# Fitting a minibinder to a glutathione S-transferase domain protein

A phenylalanine on a strand, close to a proline-rich loop, is the landmark of this site on a glutathione S-transferase domain-containing protein from Actinomycetes. Its designed partner is a 72-residue minibinder. All structures and outcomes here are computed predictions, with no binding measured.

Target sequence: MILHFCPRADWEAALETGTYRAPSLDTQGFIHCSTPAQVAIPANVLVRGRTDILLLILDEEKLPEPIVWEDGDPPDPGGMQFPHLYAPIPVAAVTATREWLPEPDGSFREPTDLPA

Starting binder: RRRSRRQRRRLAEVKRLLRGVTFEEQAEVVEFMLDRGAVEIAGDAWVFVPGVDLAALDATPEYLQEFLAAKR

Predicted complex (target, then binder):
């Protein structure tokens, strides 16, 4: 299962145009994605404490490019790789969204209420 | 104008420092830099604030190394 987190406002803007673009697509060439087991790692770096975060659940078959598994930046010393998408995400490729709230201390934990 | 070349070199040093840290340490350094105004969150990534002067914000590689050493 491949996830991408974003502010609700960015998802709502994508619904208007039909396509979601993260800023990293323009600056790095790809959109950062995660598995459910990984997604708290970048969230705790980037969006700690935010209450407006959605998880976008992706259908890989509807993505315009295949997922590429690569080292993060910085690379994990343990060799963990992350899914990267070298294209925008069509709204039609998002099968579901989930609100994702931090714990009282602002940290995110692995999401548990994902569709099967 | 000479500041931008020096700034880019200092930014690269911060990036090199982060290659040697754990995920938890990275989160702490990024939070430190956010609090000082040296970086901003751009969706699914963080970036240095354009034109940032790390020395003016006490967010140089040396300060970050001291910050991490105090945490360890």
């Amino acid at each position: 299962m491949i996830l991408h987190f974003c502010p609700r406002a960015d998802w709502e803007a994508a619904l208007e145009t039909g396509t979601y673009r993260a800023p990293s697509l323009d600056t790095q060439g790809f959109i950062h994605c995660s598995t459910p087991a990984q997604v708290a790692i970048p969230a705790n770096v980037l969006v700690r404490g935010r209450t407006d975060i959605l998880l976008l659940i992706l259908d890989e078959e509807k993505l315009p490019e295949p997922i590429v598994w690569e080292d993060g930046d910085p690379p994990d010393p343990g060799g963990m790789q992350f899914p990267h998408l070298y294209a925008p995400i069509p709204v039609a490729a998002v099968t579901a969204t989930r609100e994702w709230l931090p714990e009282p201390d602002g940290s995110f934990r692995e999401p548990t209420d994902l569709p099967a | 104008r000479r500041r931008s070349r020096r700034q880019r070199r200092r930014l690269a040093e911060v990036k090199r420092l982060l290659r040697g840290v754990t995920f938890e340490e990275q989160a702490e350094v990024v939070e430190f830099m956010l609090d000082r105004g040296a970086v901003e969150i751009a969706g699914d990534a963080w970036v240095f604030v354009p034109g940032v002067d790390l020395a003016a914000l006490d967010a140089t590689p040396e300060y970050l190394q001291e910050f991490l050493a105090a945490k360890r």

In the starting model, the binder's second helix sets Phe23 against target Phe82, Met80, Asp76 and Ile41. Further along, binder Ala27 and Val30 meet target Val45, and binder Glu31 forms a salt bridge with target Arg48. The first helix rests Leu18 and Arg19 on target Pro74 and Pro75. Elsewhere, binder Ile41 and Trp46 cover target Leu46, while binder Asp44 hydrogen-bonds to target Ser24.

Each candidate carries two mutations in the binder and is compared with the baseline, the best design so far.

## Candidate 1

With Leu54 to Val and Pro61 to Tyr, predicted affinity is higher, and this becomes the baseline. Both positions lie in the third helix, without steady target contact before or after, so local contacts do not explain the gain. Elsewhere, binder Phe23 gains a backbone hydrogen bond to target Asp76, while binder Lys15 loses its salt bridge to target Asp73.

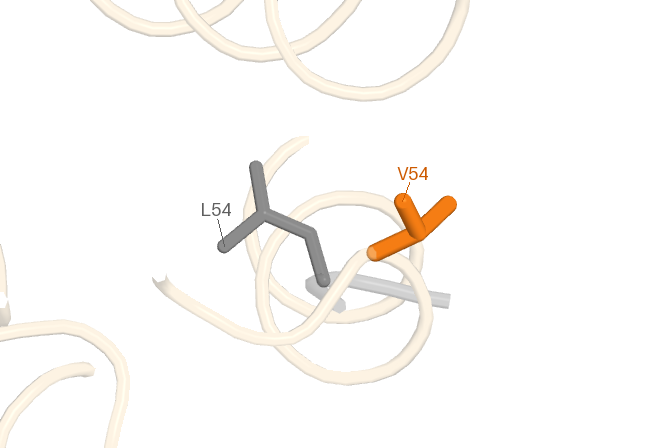
Leu54 to Val, with the old binder laid onto the new pose: old side chains are gray, new ones orange and target residues blue, though none is near enough to draw here. Throughout, dashed lines are the polar contacts of just the one model drawn; the text follows the consensus of the predictions, so the two can differ.

## Candidate 2

Leu18 to Phe with Asp44 to Ile underperforms badly in silico. The model cannot place this binder reliably, so its contacts are unknown. In the baseline, the binder's loop residue Asp44 hydrogen-bonds to both the backbone and side chain of target Ser24. An isoleucine side chain can do neither, a plausible cost, although the bulkier residue 18 may contribute.

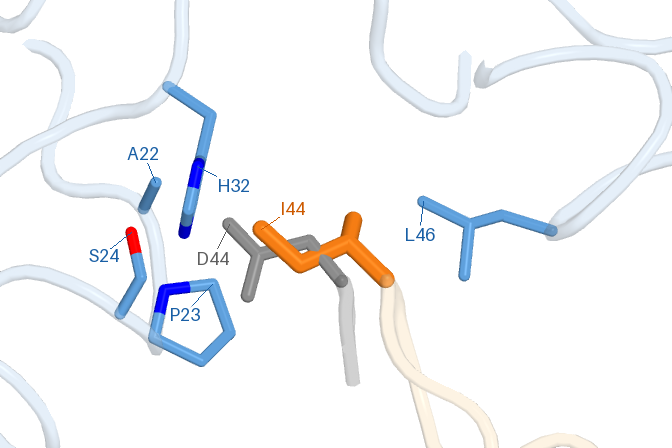
Asp44 to Ile, with target Pro23, Ser24 and His32.

## Candidate 3

Ala27 to Ile with Ala45 to Ser is predicted to bind better, and both are carried forward. Binder Ala27 rests only on target Asn44, whereas the larger isoleucine spans target Ile41, Asn44 and Val45. On the binder's second strand, the new serine hydroxyl allows a hydrogen bond to target Gln28. Either addition could account for the gain.

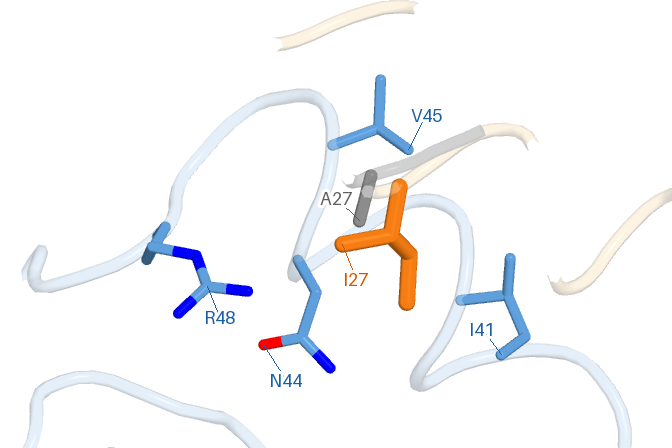
Ala27 to Ile, with target Ile41, Asn44, Val45 and Arg48.

## Candidate 4

After Arg19 to Lys and Phe23 to Met, predicted affinity is much lower. The baseline's Phe23 lies against target Gln38, Ile41, Pro42, Met80 and Phe82. Methionine keeps only Ile41 and Phe82 of these and loses the backbone hydrogen bond, suggesting that a flexible chain replaces the ring poorly. Lysine also gives up arginine's contact with target Pro75.

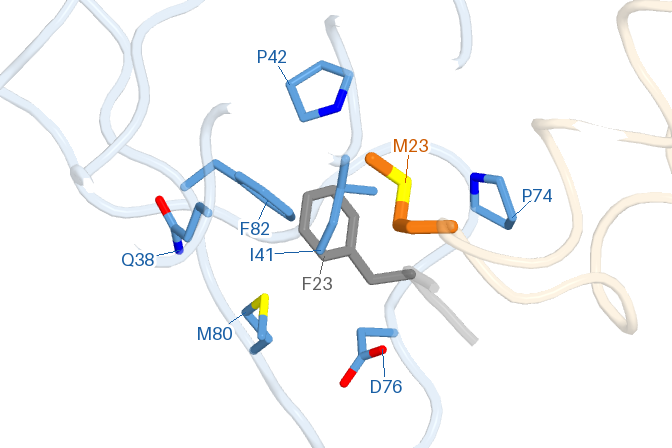
Phe23 to Met, among target Gln38, Ile41, Pro42, Met80 and Phe82.

## Candidate 5

Gln26 to Leu with Ile27 to Ala underperforms in silico. Leucine, on the second helix, adds nonpolar contact with target Val45, but alanine no longer reaches target Ile41. Binder Phe23 also slips away from target Gln38 and Ile41, so thinner coverage of that helix may outweigh what leucine adds.

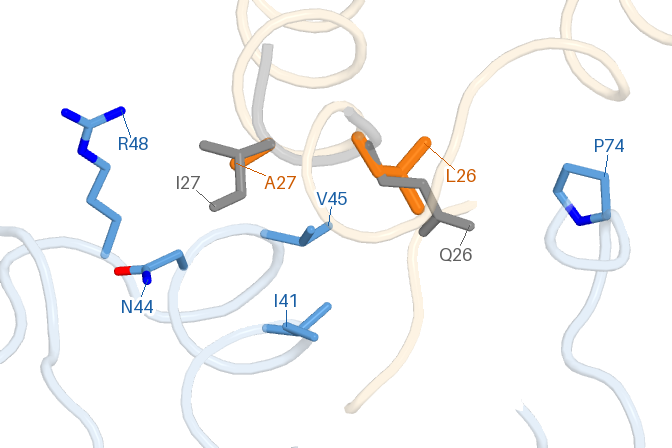
Ile27 to Ala and Gln26 to Leu, with target Ile41, Asn44, Val45 and Pro74.

## Candidate 6

The binder with Leu18 to Ile and Phe23 to Leu is predicted to bind far worse. Position 18 keeps its contact with target Pro74. Binder Leu23 retains target Met80 and Phe82 but loses the helical side of the pocket, target Gln38, Ile41 and Pro42, along with the backbone hydrogen bond. That makes the missing ring the likelier cause.

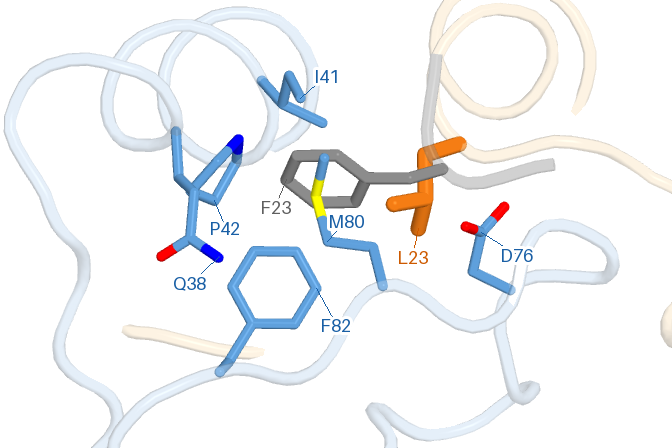
Phe23 to Leu, with target Ile41, Pro42, Asp76, Met80 and Phe82.

## Candidate 7

Phe23 to Ile and Ile27 to Leu together lower predicted affinity. Binder Ile23 preserves the backbone bond to target Asp76 but misses target Gln38 and Pro42. Binder Leu27 loses target Ile41 despite matching isoleucine in size, which suggests that shape matters. Binder Glu24 also ends up near target Asp76, bringing two negative charges together.

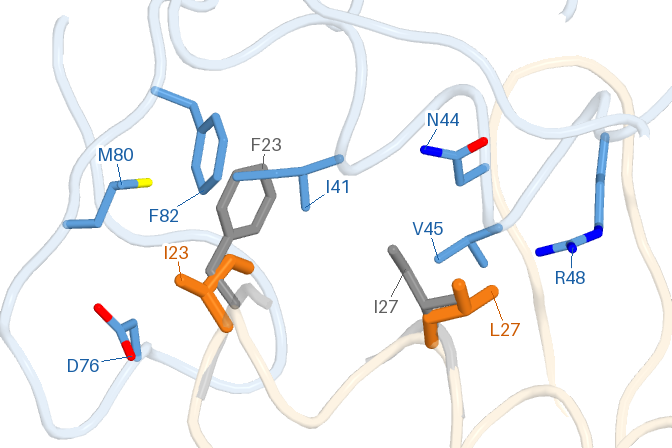
Phe23 to Ile and Ile27 to Leu, with target Ile41, Val45, Asp76 and Phe82.

## Candidate 8

Predicted affinity falls sharply with Arg19 to Ala and Ile27 to Arg. Alanine only grazes the target's proline-rich loop. The new arginine keeps target Asn44 and Val45, loses target Ile41, and puts a positive charge near target Arg48. Repulsion and lost packing probably both count.

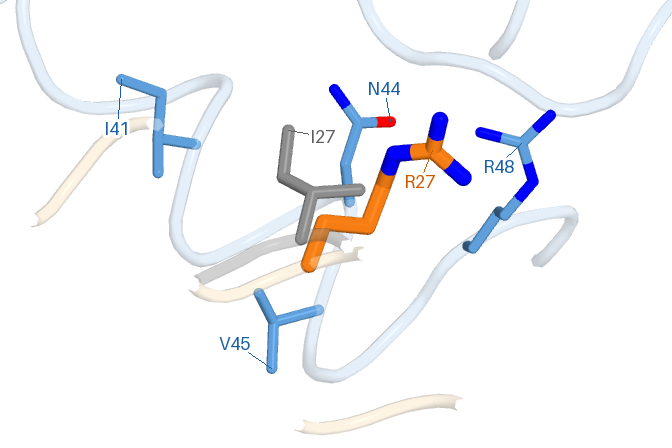
Ile27 to Arg, beside target Ile41, Asn44, Val45 and Arg48.

## Candidate 9

Phe23 to Leu with Gln26 to Phe underperforms by a wide margin in silico. The new ring finds target Ile41, Val45 and Pro77, but binder Leu23 loses target Gln38, Pro42 and Phe82. The interface rearranges, and binder Ser45 loses its bond to target Gln28. A ring one helical turn away apparently cannot stand in for the original.

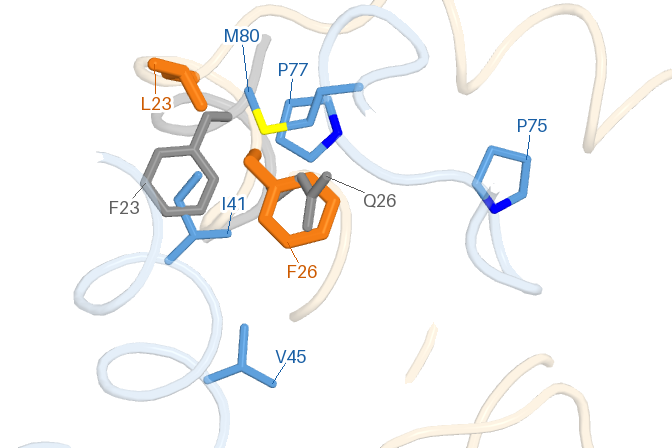
Phe23 to Leu and Gln26 to Phe, with the old binder laid onto the new pose, near target Ile41, Val45, Pro77 and Met80.

## Candidate 10

With Phe23 to Asn and Gln26 to Ser, the binder is predicted to bind much worse. No dependable binding arrangement emerges. Binder Gln26 only brushes the target in the baseline, so the stronger suspect is the small, polar asparagine replacing a ring in a largely nonpolar pocket.

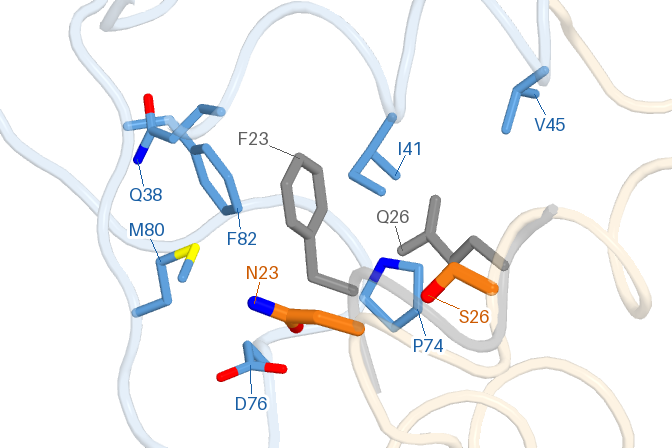
Phe23 to Asn and Gln26 to Ser, laid onto the baseline pose, with target Ile41, Val45, Met80 and Phe82.

## Candidate 11

Leu18 to Ile with Asp44 to Thr gives far lower predicted affinity. The binder's placement is again uncertain. Threonine can form hydrogen bonds, but it lacks aspartate's charge and branches close to the backbone, so it may not reproduce the two bonds to target Ser24. As in candidate 2, position 18 changes too and could share the blame.

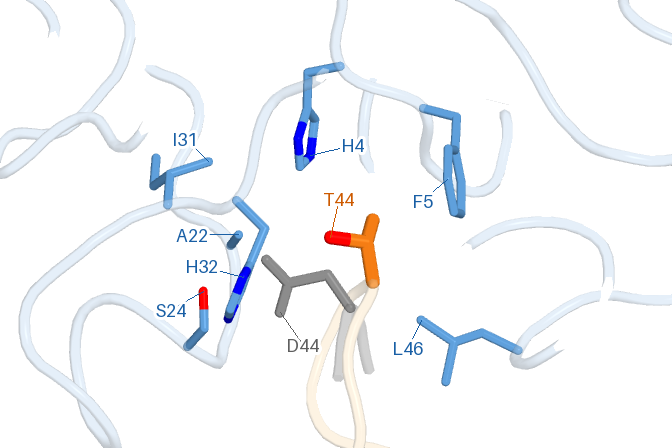
Asp44 to Thr, with target His4, Ser24 and His32.

## Candidate 12

Thr22 to Ile with Ile41 to Gly underperforms heavily in silico. The model offers no trustworthy pose to inspect. In the baseline, the binder's loop residue Thr22 only skims the target, while binder Ile41 rests on target Leu46. Glycine removes that nonpolar side chain and may also loosen the binder's first strand.

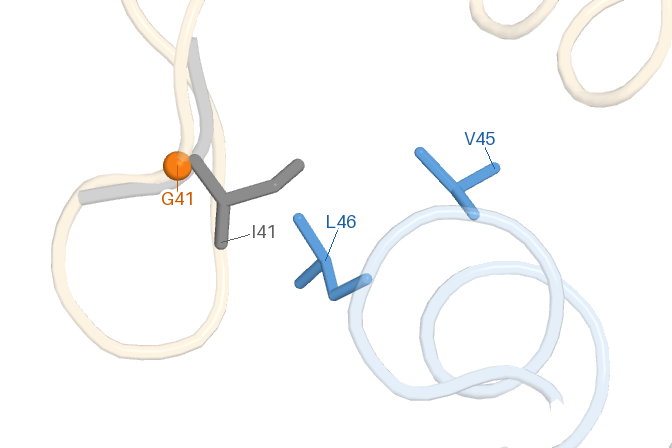
Binder Ile41 to Gly, laid onto the baseline pose, with target Val45 and Leu46.

## Candidate 13

Ile27 to Lys with Gly43 to Leu is predicted to bind worse. Leucine reaches from a binder loop to target Cys6, Pro7 and Pro23. Lysine, however, loses target Ile41 and Val45 and sits near the like charge of target Arg48. The extra loop packing seems insufficient to compensate.

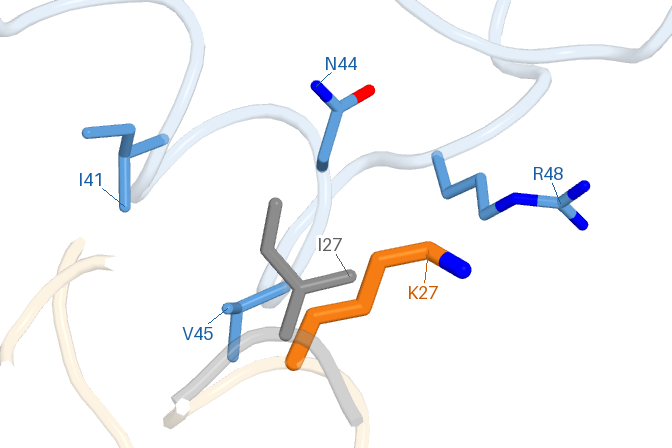
Ile27 to Lys, with target Ile41, Asn44, Val45 and Arg48.

## Candidate 14

Leu18 to Ala and Gln26 to Met make predicted affinity much lower. Alanine nearly lets go of target Pro74, while methionine takes up contact with it. This exchange does not explain so large a drop. Leucine might also support the binder's own helix packing, but that is conjecture.

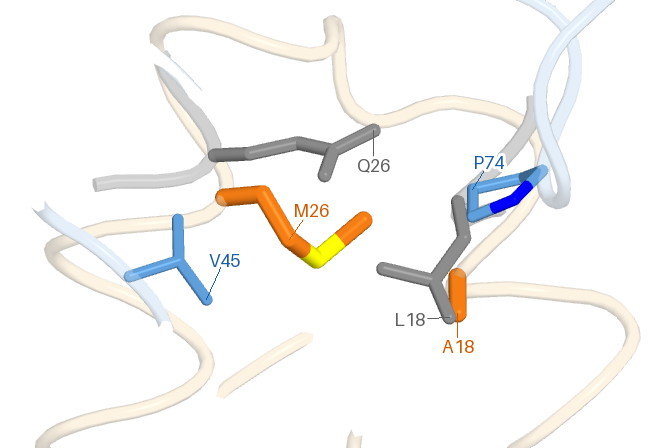
Gln26 to Met and Leu18 to Ala, with target Val45 and Pro74.

## Candidate 15

Combining Phe23 to Ile with Ser45 to Gln gives a binder predicted to bind far worse. Glutamine maintains the hydrogen bond to target Gln28. As in candidate 7, binder Ile23 misses target Gln38 and Pro42, and binder Glu24 approaches target Asp76. Binder Ile27 also loses target Ile41. The repeated pattern implicates position 23 without clearing the glutamine.

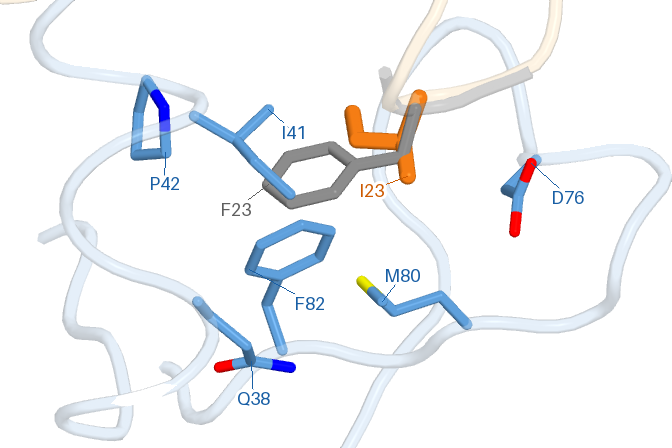
Phe23 to Ile, with target Gln38, Ile41, Pro42, Asp76 and Phe82.

## Candidate 16

Leu18 to Arg with Ile27 to Phe greatly underperforms in silico. Arginine still lies against target Pro74. The new phenylalanine makes only glancing contact with target Val45 and Arg48, and binder Phe23 loses target Gln38 and Pro42. A ring at 27 may be too bulky for the helix to seat closely.

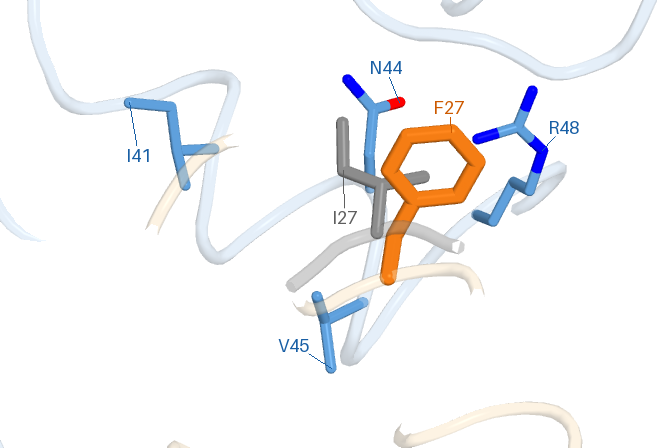
Ile27 to Phe, with target Ile41, Asn44, Val45 and Arg48.

## Candidate 17

Arg19 to Tyr with Ile27 to Pro outperforms the baseline in silico and replaces it. Tyrosine covers target Pro74 as well as Pro75, consistent with the tendency of aromatic rings to stack on prolines. Binder Pro27 keeps all three of isoleucine's partners, although proline often disrupts helices. Binder Leu18 eases off target Pro74, and binder Asp44 gains target Pro23. Neither mutation can be credited alone.

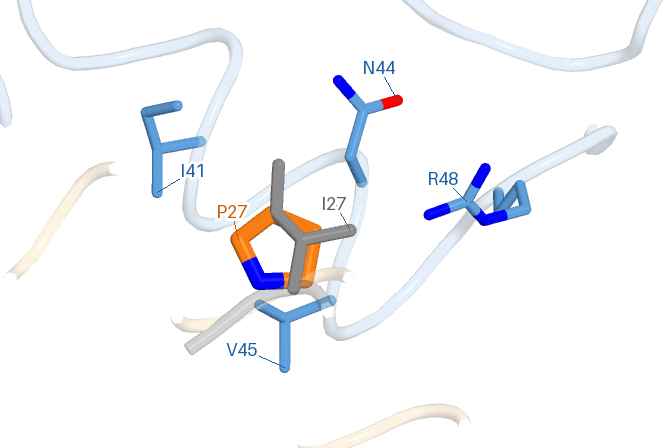
Ile27 to Pro, with target Ile41, Asn44, Val45 and Arg48.

## Candidate 18

Leu18 to Met and Tyr19 to Val leave predicted affinity essentially unchanged, so the baseline stays. Methionine makes no lasting target contact, and valine keeps target Pro74 but not Pro75. Binder Thr22 gains target Pro77, perhaps offsetting that loss. An aromatic ring at 19 therefore appears optional.

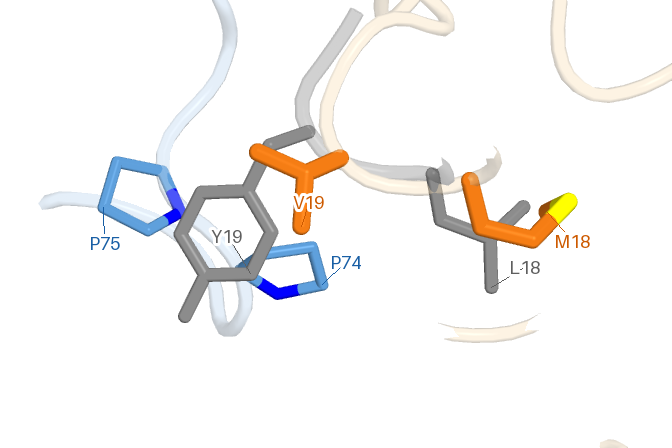
Tyr19 to Val and Leu18 to Met, with target Pro74 and Pro75.

## Candidate 19

With Phe23 to His and Pro27 to Ala, predicted affinity is far lower. Histidine adds a hydrogen bond to target Asp76 but leaves target Gln38, Ile41, Pro42 and Met80. Alanine retains only target Asn44. The added polar bond seems a poor trade for so much packing.

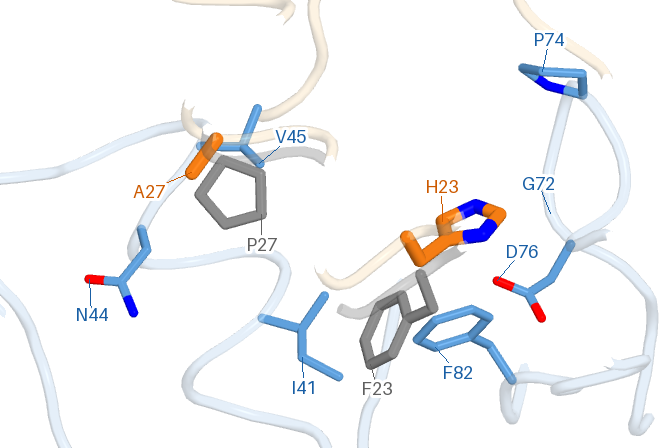
Phe23 to His and Pro27 to Ala, with target Ile41, Asn44, Asp76 and Phe82.

## What this target wants from a binder

The best design is candidate 17, predicted to bind far better than the start. Its net mutations are Arg19 to Tyr, Ala27 to Pro, Ala45 to Ser, Leu54 to Val and Pro61 to Tyr.

Final binder: RRRSRRQRRRLAEVKRLLYGVTFEEQPEVVEFMLDRGAVEIAGDSWVFVPGVDVAALDATYEYLQEFLAAKR

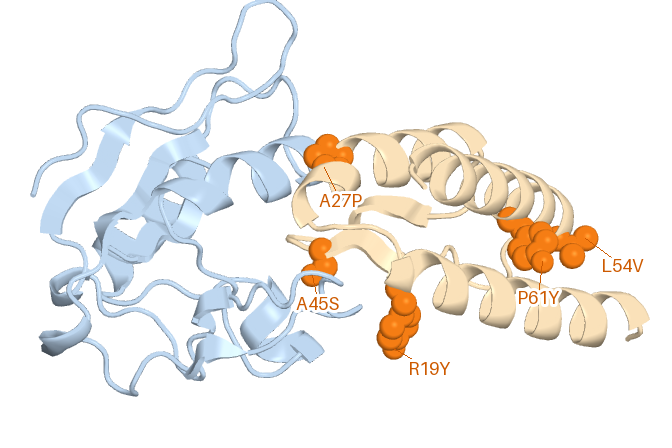
The final complex, with the target pale blue, the binder pale orange and side chains that differ from the start as orange spheres.

The predictions favor phenylalanine at binder position 23, spanning the pocket from target Gln38, Ile41 and Pro42 to Met80 and Phe82, with a backbone bond to target Asp76. At binder position 27, they favor isoleucine or proline, nonpolar residues that reach target Ile41 as well as Asn44 and Val45. Tyrosine or valine at 19 can cover target Pro74.

The favored designs also keep binder Asp44 bonded to target Ser24, binder Ser45 bonded to target Gln28, and binder Ile41 on target Leu46. Binder Val30 and Glu31 supply packing and a salt bridge, though neither is varied.

Because the mutations come in pairs, individual effects remain inferences. Taken together, the predictions argue against replacing binder Phe23 or Asp44, stripping the side chain from binder Ile41, or putting an aromatic ring or a positive charge at position 27, next to target Arg48.